The target is a GGDEF domain-containing protein from Acinetobacter, and the sequence here may cover just one domain of it. The site is a mostly helical surface, with a hydrophobic patch bordered by charged side chains and a short loop.

Target sequence: MVSDKPGTVHQFQYDSLTQLPNRHYFYETLFKLYNGSTTSAAVLFLDINNFNQINNQFGHLIGDEILRDSSHCLIDILPEHAFVSRLGGDEFAVILTGSYTQAELENFCEKIHNCYAATFTYEQQQVSLNVSIGVALTEYAKTPENLIADVDRAMLKAKRDKIKWYISPQSNIDFLTSLNGGDSYC

Starting minibinder, 69 residues: SVERVRRQLQQIIRELAAHKADVAESVRNDKASREERAAQAKKDSGLIRFYQVHVGLWAPRLRDAIAAQ

Here is the predicted structure of the unmutated complex.
């Protein structure tokens, strides 16, 4: 089974806790998107705020159950074509191929937020999670390196400002708002 | 916390090292055609850059977490 060669791609494509694609598989998927197709995609980074506090309060076994439940919830509420991955710790990433309006992106973010905010019950205690979501679109990031940086910055912005989600400025208003074709002095 | 951020950064660095080791092993034992090897090399180096970007994003987070301690 895995008796002879450490580091085979199949052994390192999946997260052992959640069985989701891992960080390496996420990178492979992003690479293929940029190098094999003209298909646009939305990429989301998710971070469970205060996950260390949850582990400290409830123990690591309950923390692990929360991570597993998070993976099931993401799969259940997202379209079948969504690529859902766990990057490590309490961080998840989603790739949604296709073109989406800002309203559609916000709807995905609201569904994800509500899925986590819905109370989880462990040992008769209710646990509600708070996630920070960053969003970036591949069509507004010329390289996958720029996409990764844009979505990560958006997630940190959401976390810092204590808001549910934030769409990268490069993927938002600056490219969609042209009033009367008049640029200012720039 | 500092320990969470340190653990995440260390994990990314370990994953990068593991990927580099897989790349080195693949080159030594690969029987694929010239075209297949070139495509794999492009993918392998691309993924190294993605890991490096993530290390670059997490390293300042560790510095900031230590400063806030």
């Amino acid at each position: 089974m895995v008796s002879d060669k450490p580091g085979t791609v199949h052994q390192f494509q999946y997260d052992s806790l959640t069985q989701l694609p891992n960080r390496h598989y996420f990178y492979e998927t992003l690479f293929k998107l940029y190098n094999g197709s003209t298909t646009s995609a939305a990429v989301l980074f998710l971070d469970i705020n205060n996950f260390n506090q949850i582990n400290n309060q409830f123990g690591h076994l309950i923390g692990d159950e929360i991570l597993r439940d998070s993976s099931h919830c993401l799969i259940d509420i997202l379209p079948e074509h969504a690529f859902v991955s766990r990057l490590g710790g309490d961080e998840f990433a989603v790739i949604l191929t296709g073109s989406y309006t800002q309203a559609e992106l916000e709807n995905f973010c609201e569904k994800i937020h509500n899925c986590y905010a819905a109370t989880f019950t462990y040992e008769q205690q209710q646990v509600s999670l708070n996630v920070s979501i960053g969003v970036a679109l591949t069509e507004y990031a010329k390289t996958p390196e720029n996409l990764i940086a844009d979505v990560d910055r958006a997630m940190l912005k959401a976390k810092r400002d204590k808001i549910k989600w934030y769409i990268s400025p490069q993927s938002n208003i600056d490219f969609l708002t042209s009033l009367n074709g008049g640029d200012s002095y720039c | 916390s500092v320990e969470r951020v340190r653990r995440q950064l260390q994990q990314i660095i370990r994953e990068l090292a593991a990927h580099k080791a897989d790349v080195a092993e693949s080159v030594r034992n690969d029987k694929a055609s010239r075209e297949e090897r070139a495509a794999q090399a492009k993918k392998d180096s691309g993924l190294i850059r993605f890991y490096q970007v993530h290390v670059g994003l997490w390293a300042p987070r560790l510095r900031d977490a230590i400063a806030a301690q």

The structures and the effects on binding all come from computation, so treat them as plausible estimates rather than measurements.

The binder's first helix lies against target R23, H24, N52 and the stretch from G88 to D90. Its second helix covers target Y27, F31 and I148 and reaches the acidic E28, E145 and D152. Each mutant makes one replacement in the baseline, meaning the best design so far.

## F50->V

Compared with the baseline, the binder carrying F50->V shows a predicted loss of affinity. F50, on the second helix, rests against target Y27, F31, P144, E145 and I148. Valine no longer reaches F31 or I148, and binder V53 also loses touch with I148. Valine is hydrophobic but probably too short to fill this space, so F50 stays.

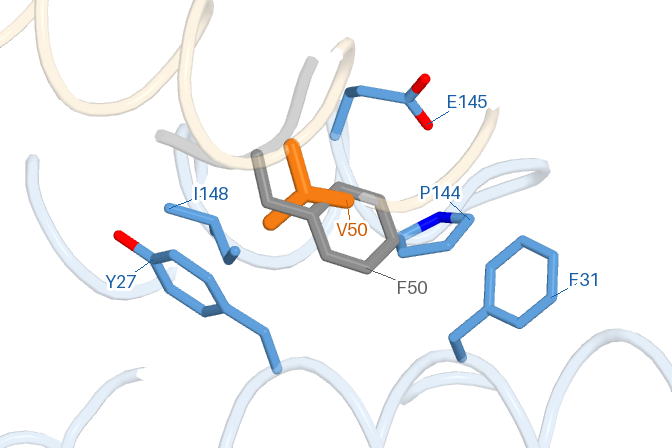
F50->V, with the old side chain in gray, the new one in orange, and target Y27, F31, P144, E145 and I148 in blue. Dashes in these pictures mark polar contacts in a single prediction; the discussion ignores those that don't recur across predictions.

## H19->F

Following H19->F, the target is expected to be bound better than by the baseline. Both side chains lie against target H24 from the first helix. The partner is unchanged, so the likely benefit is a larger, less polar ring that is easier to bury. F19 is carried forward.

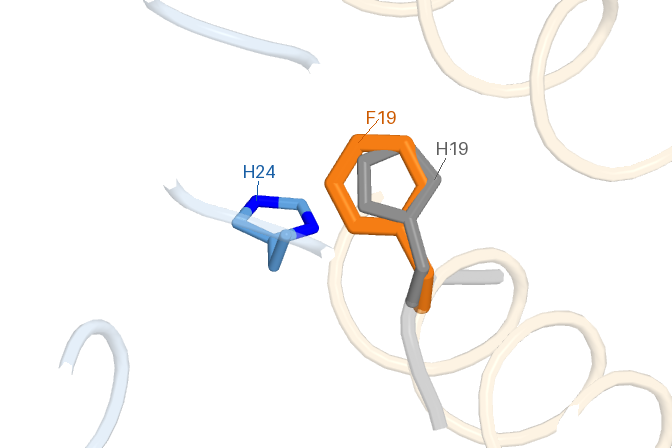
H19->F beside target H24.

## E15->N

In the E15->N mutant, the modelled interaction is greatly weakened. E15, on the first helix, forms a salt bridge with target R23. Asparagine is shorter and neutral, so it cannot supply that pairing, and the mutant has no reliable bound structure to inspect. The baseline keeps E15.

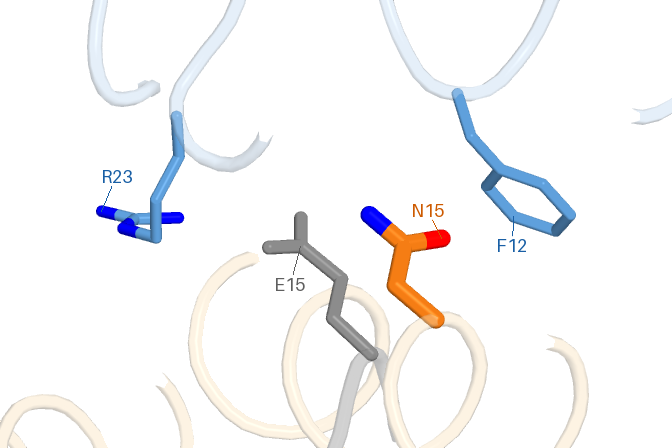
E15->N with target F12 and R23.

## F19->N

F19->N seems to hurt predicted binding badly. The ring that covered target H24 gives way to a small polar amide, and the binder can no longer be placed with confidence. Together with the histidine result, this suggests that the position benefits from a broad, preferably nonpolar face. F19 stays.

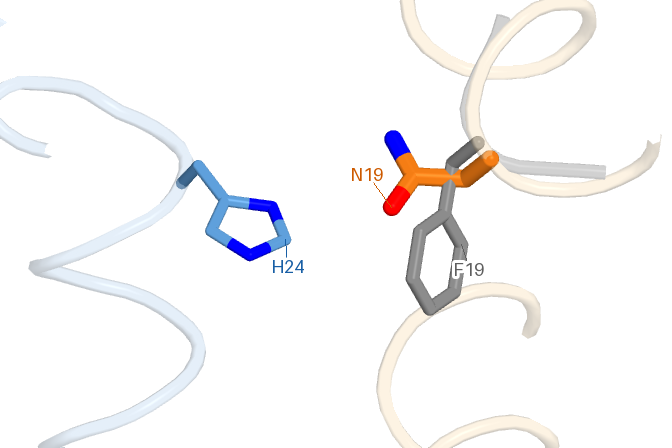
F19->N next to target H24.

## E15->D

Relative to the baseline, the binder with E15->D has lower computed affinity. Aspartate keeps the charge but is one methylene shorter, and it holds neither target R23 nor any other steady partner. Elsewhere, binder H54 gains a hydrogen bond to R23, while binder S1 loses its bond to target N52. Reach appears to matter as well as charge, and glutamate is retained.

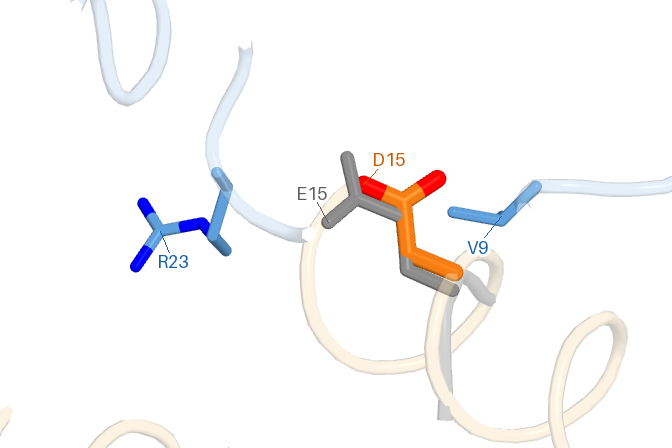
E15->D with target V9 and R23.

## Q8->M

After Q8->M, the target is predicted to be bound far worse. Q8, on the first helix, hydrogen bonds to the backbone of target G88. Methionine has no side-chain donor and may be a poor neighbour for polar backbone groups, though the mutant's placement is too uncertain to check that. Q8 remains.

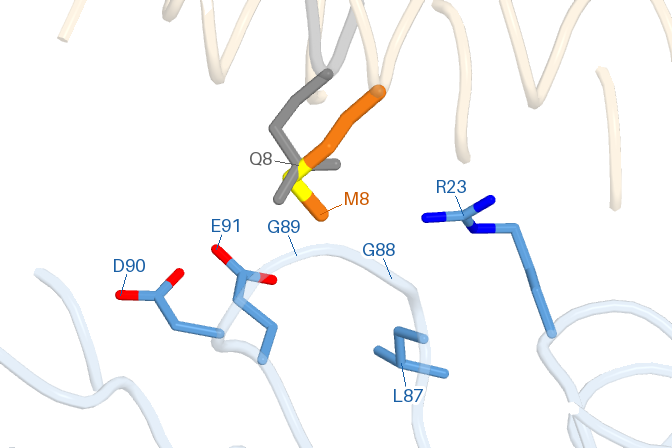
Q8->M among target R23, L87, G88, G89, D90 and E91.

## F50->W

In the F50->W mutant, the predicted interaction is much weaker. Phenylalanine fits among target Y27, F31, P144 and I148, whereas tryptophan yields no trustworthy complex. Its double ring is plausibly too bulky, just as valine seems too small. The baseline is unchanged.

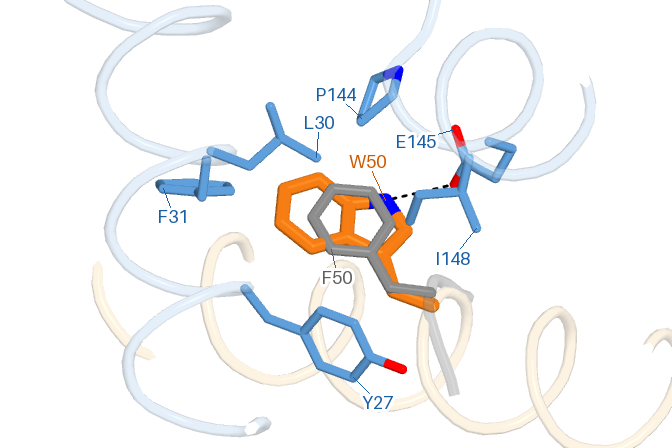
F50->W with target Y27, L30, F31, P144, E145 and I148.

## K42->N

K42->N looks harmful to computed binding. From this spot on the second helix, lysine and asparagine both only graze target F31 and N35, so the local contacts do not explain the drop. Farther off, binder S1 loses its hydrogen bond to target N52, and binder R61 its salt bridge to target E91. K42 is kept.

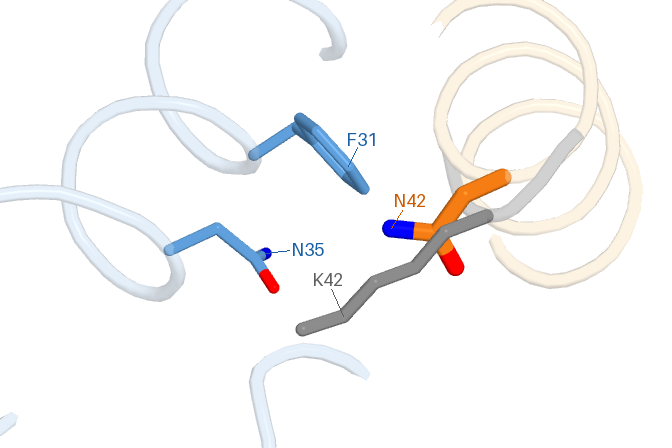
K42->N near target F31 and N35.

## Q8->N

Against the baseline, the binder carrying Q8->N shows essentially no change in predicted affinity. The shorter amide gives up the hydrogen bond to target G88 and just brushes G89 and D90. That bond therefore seems dispensable, and methionine's problem may be its nonpolar character in this setting. With no clear gain, Q8 stays.

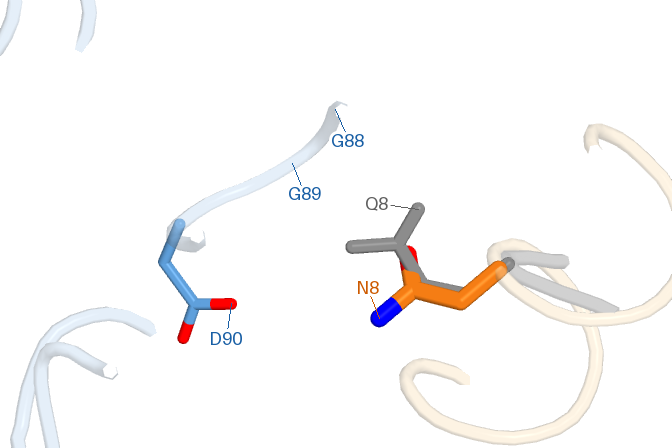
Q8->N alongside target G88, G89 and D90.

## R4->N

Following R4->N, the target is expected to be bound less well. R4, early in the first helix, forms a salt bridge with target D90 and both touches and hydrogen bonds to target N52. Asparagine keeps only the packing against N52. A long, positive side chain presumably suits the acidic loop better, and R4 is retained.

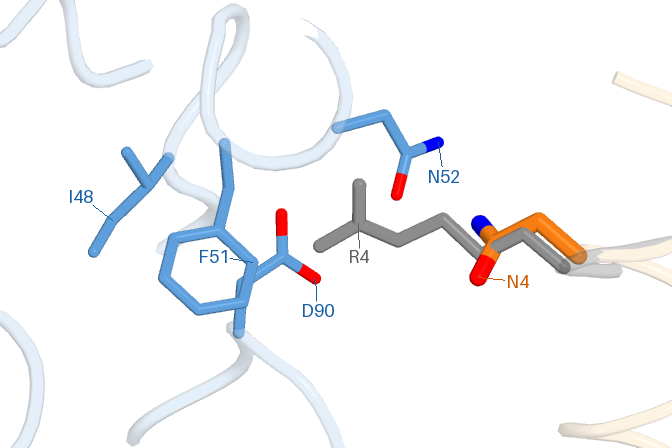
R4->N with target I48, F51, N52 and D90.

## R61->K

In the R61->K mutant, the computed interaction is sharply weakened. Yet lysine, on the second helix, keeps arginine's salt bridges to target E91 and D152 and its contact with L156. The visible losses are distant hydrogen bonds, from binder S1 to target N52 and from binder Q8 to target G88. Arginine's broad, flat charged group may set the geometry better, but the contacts hardly account for so large a drop. R61 stays.

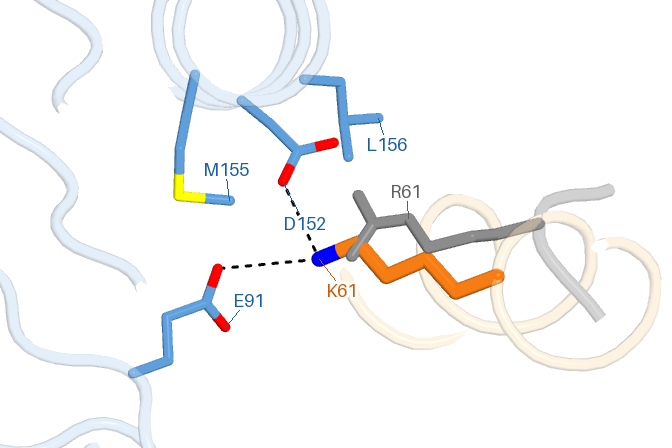
R61->K with target E91, D152, M155 and L156.

## K42->F

K42->F appears very damaging to predicted binding. Lysine only skims target F31 and N35, and although an aromatic ring near F31 sounds attractive, no dependable binding arrangement emerges. Both replacements tried here remove a positive charge and a flexible chain, either of which could matter. The baseline keeps K42.

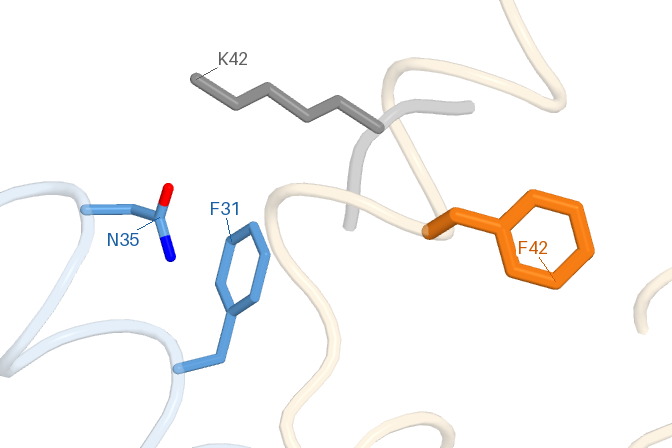
K42->F, with the mutant laid onto the baseline's pose, near target F31 and N35.

## F50->M

Compared with the baseline, the binder carrying F50->M shows a predicted gain in affinity. Methionine keeps target Y27, F31, P144 and I148, lets go of E145 and picks up the hydrophobic L30. Its flexible, unbranched chain probably follows the pocket's shape, reaching farther than valine without tryptophan's bulk. M50 joins F19 in the baseline.

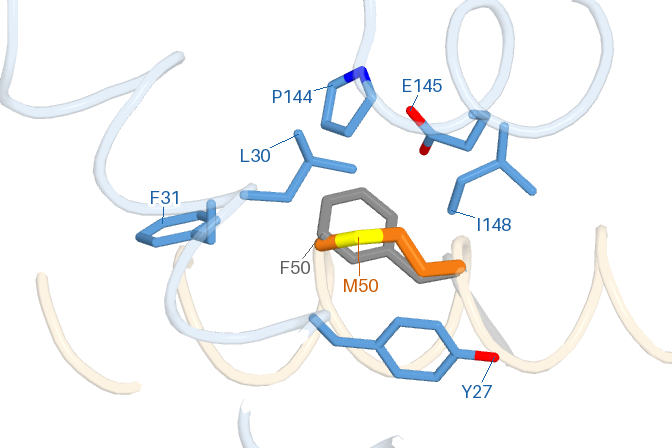
F50->M among target Y27, L30, F31, P144, E145 and I148.

## H54->S

After H54->S, the target is modelled as more tightly bound. H54, a helical turn from M50, hydrogen bonds to target Y27 and presses against Y27, F45 and I148. Serine keeps just the hydrogen bond. One reading is that a small hydroxyl satisfies Y27 without wedging a polar ring into hydrophobic surroundings. S54 is carried forward.

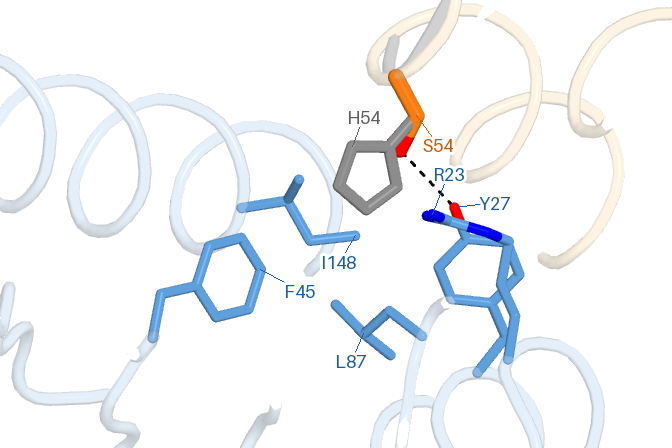
H54->S with target R23, Y27, F45, L87 and I148.

## G46->A

In the G46->A mutant, the predicted interaction is roughly preserved. Glycine, on the second helix, scarcely reaches target F31, while alanine's methyl group sits against it. Alanine also generally favors helices, but neither feature brings a clear benefit here. G46 remains.

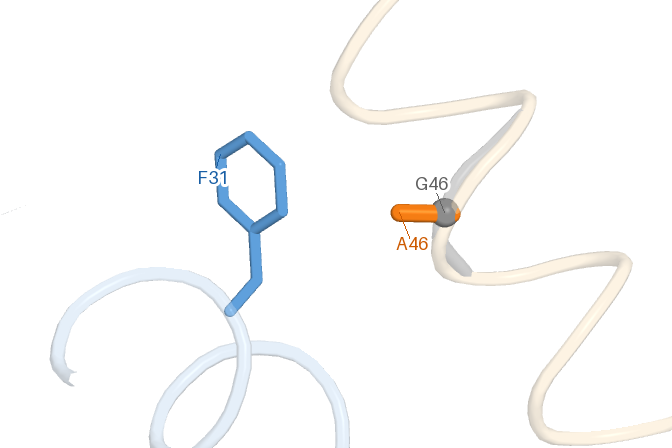
G46->A beside target F31.

## I12->T

I12->T seems to cost a great deal of predicted affinity. I12, on the first helix, lies against target R23, the same arginine that binder E15 pairs with. The smaller, more polar threonine makes only glancing contact. Arginine offers surface for packing as well as a charge, and covering that surface appears to matter. I12 stays.

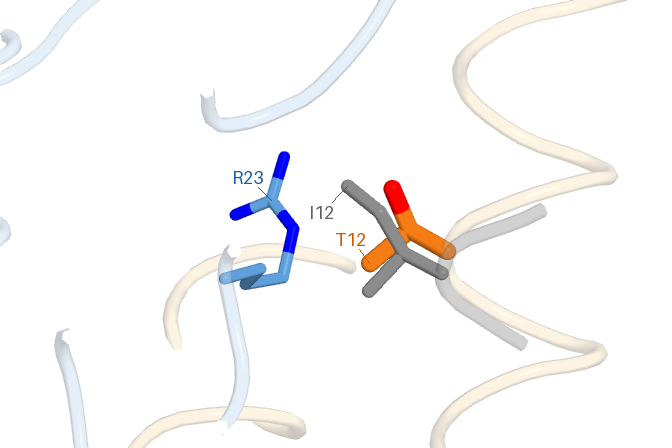
I12->T next to target R23.

## M50->W

Relative to the baseline, the binder with M50->W shows a large loss of computed affinity. Methionine nestles among target Y27, L30, F31, P144 and I148, while tryptophan again leaves the binder's position unresolved. The smaller serine at binder position 54 apparently does not make room for it. M50 is kept.

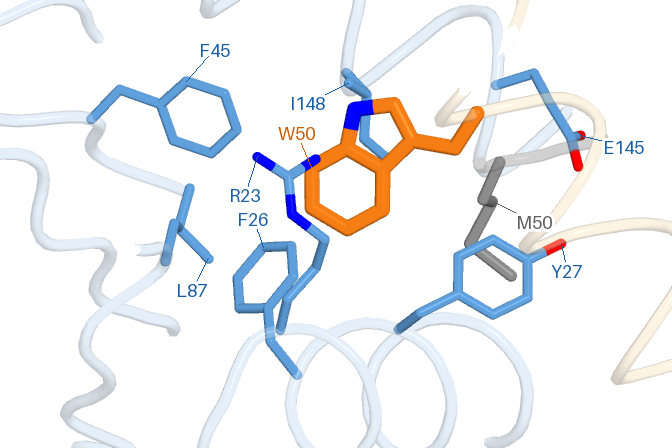
M50->W with target R23, F26, Y27, F45, L87, E145 and I148.

## The resulting design

The best design combines H19->F, F50->M and H54->S. It is predicted to bind far better than the starting binder, and its interface is modelled with confidence.

Final sequence: SVERVRRQLQQIIRELAAFKADVAESVRNDKASREERAAQAKKDSGLIRMYQVSVGLWAPRLRDAIAAQ

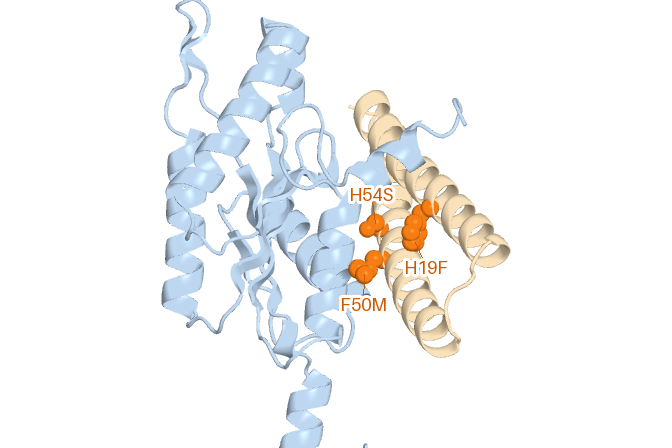
The whole final complex, with the target in pale blue, the binder in pale orange, and the changed side chains F19, M50 and S54 as orange spheres.

## What this target wants

On the binder's first helix, the predictions favor meeting target R23 with both a hydrophobic side chain at position 12 and a full-length glutamate at 15. They also favor a nonpolar ring at 19 against target H24, and arginine at 4 to reach target D90. Position 8 accepts either glutamine or asparagine beside the target's loop.

On the second helix, they favor a flexible, medium-sized hydrophobic residue at 50 for the target pocket around Y27, L30, F31 and I148, and a small hydrogen-bonding residue at 54. Arginine is preferred to lysine at 61, near target D152, and lysine is the best residue tried at 42, where it hydrogen bonds to target N35 in the final model. Binder L47, Y51, V53 and L57 add packing, while K43 and R49 pair with target E28 and E145, though none of these was varied.

The predictions argue against valine or tryptophan at 50, methionine at 8, small polar residues at 12 or 19, and shortening or neutralizing the charged side chains at 4, 15, 42 and 61. They also caution against pursuing contact for its own sake: extra packing at 46 brings no clear gain, while a smaller side chain with less packing is favored at 54.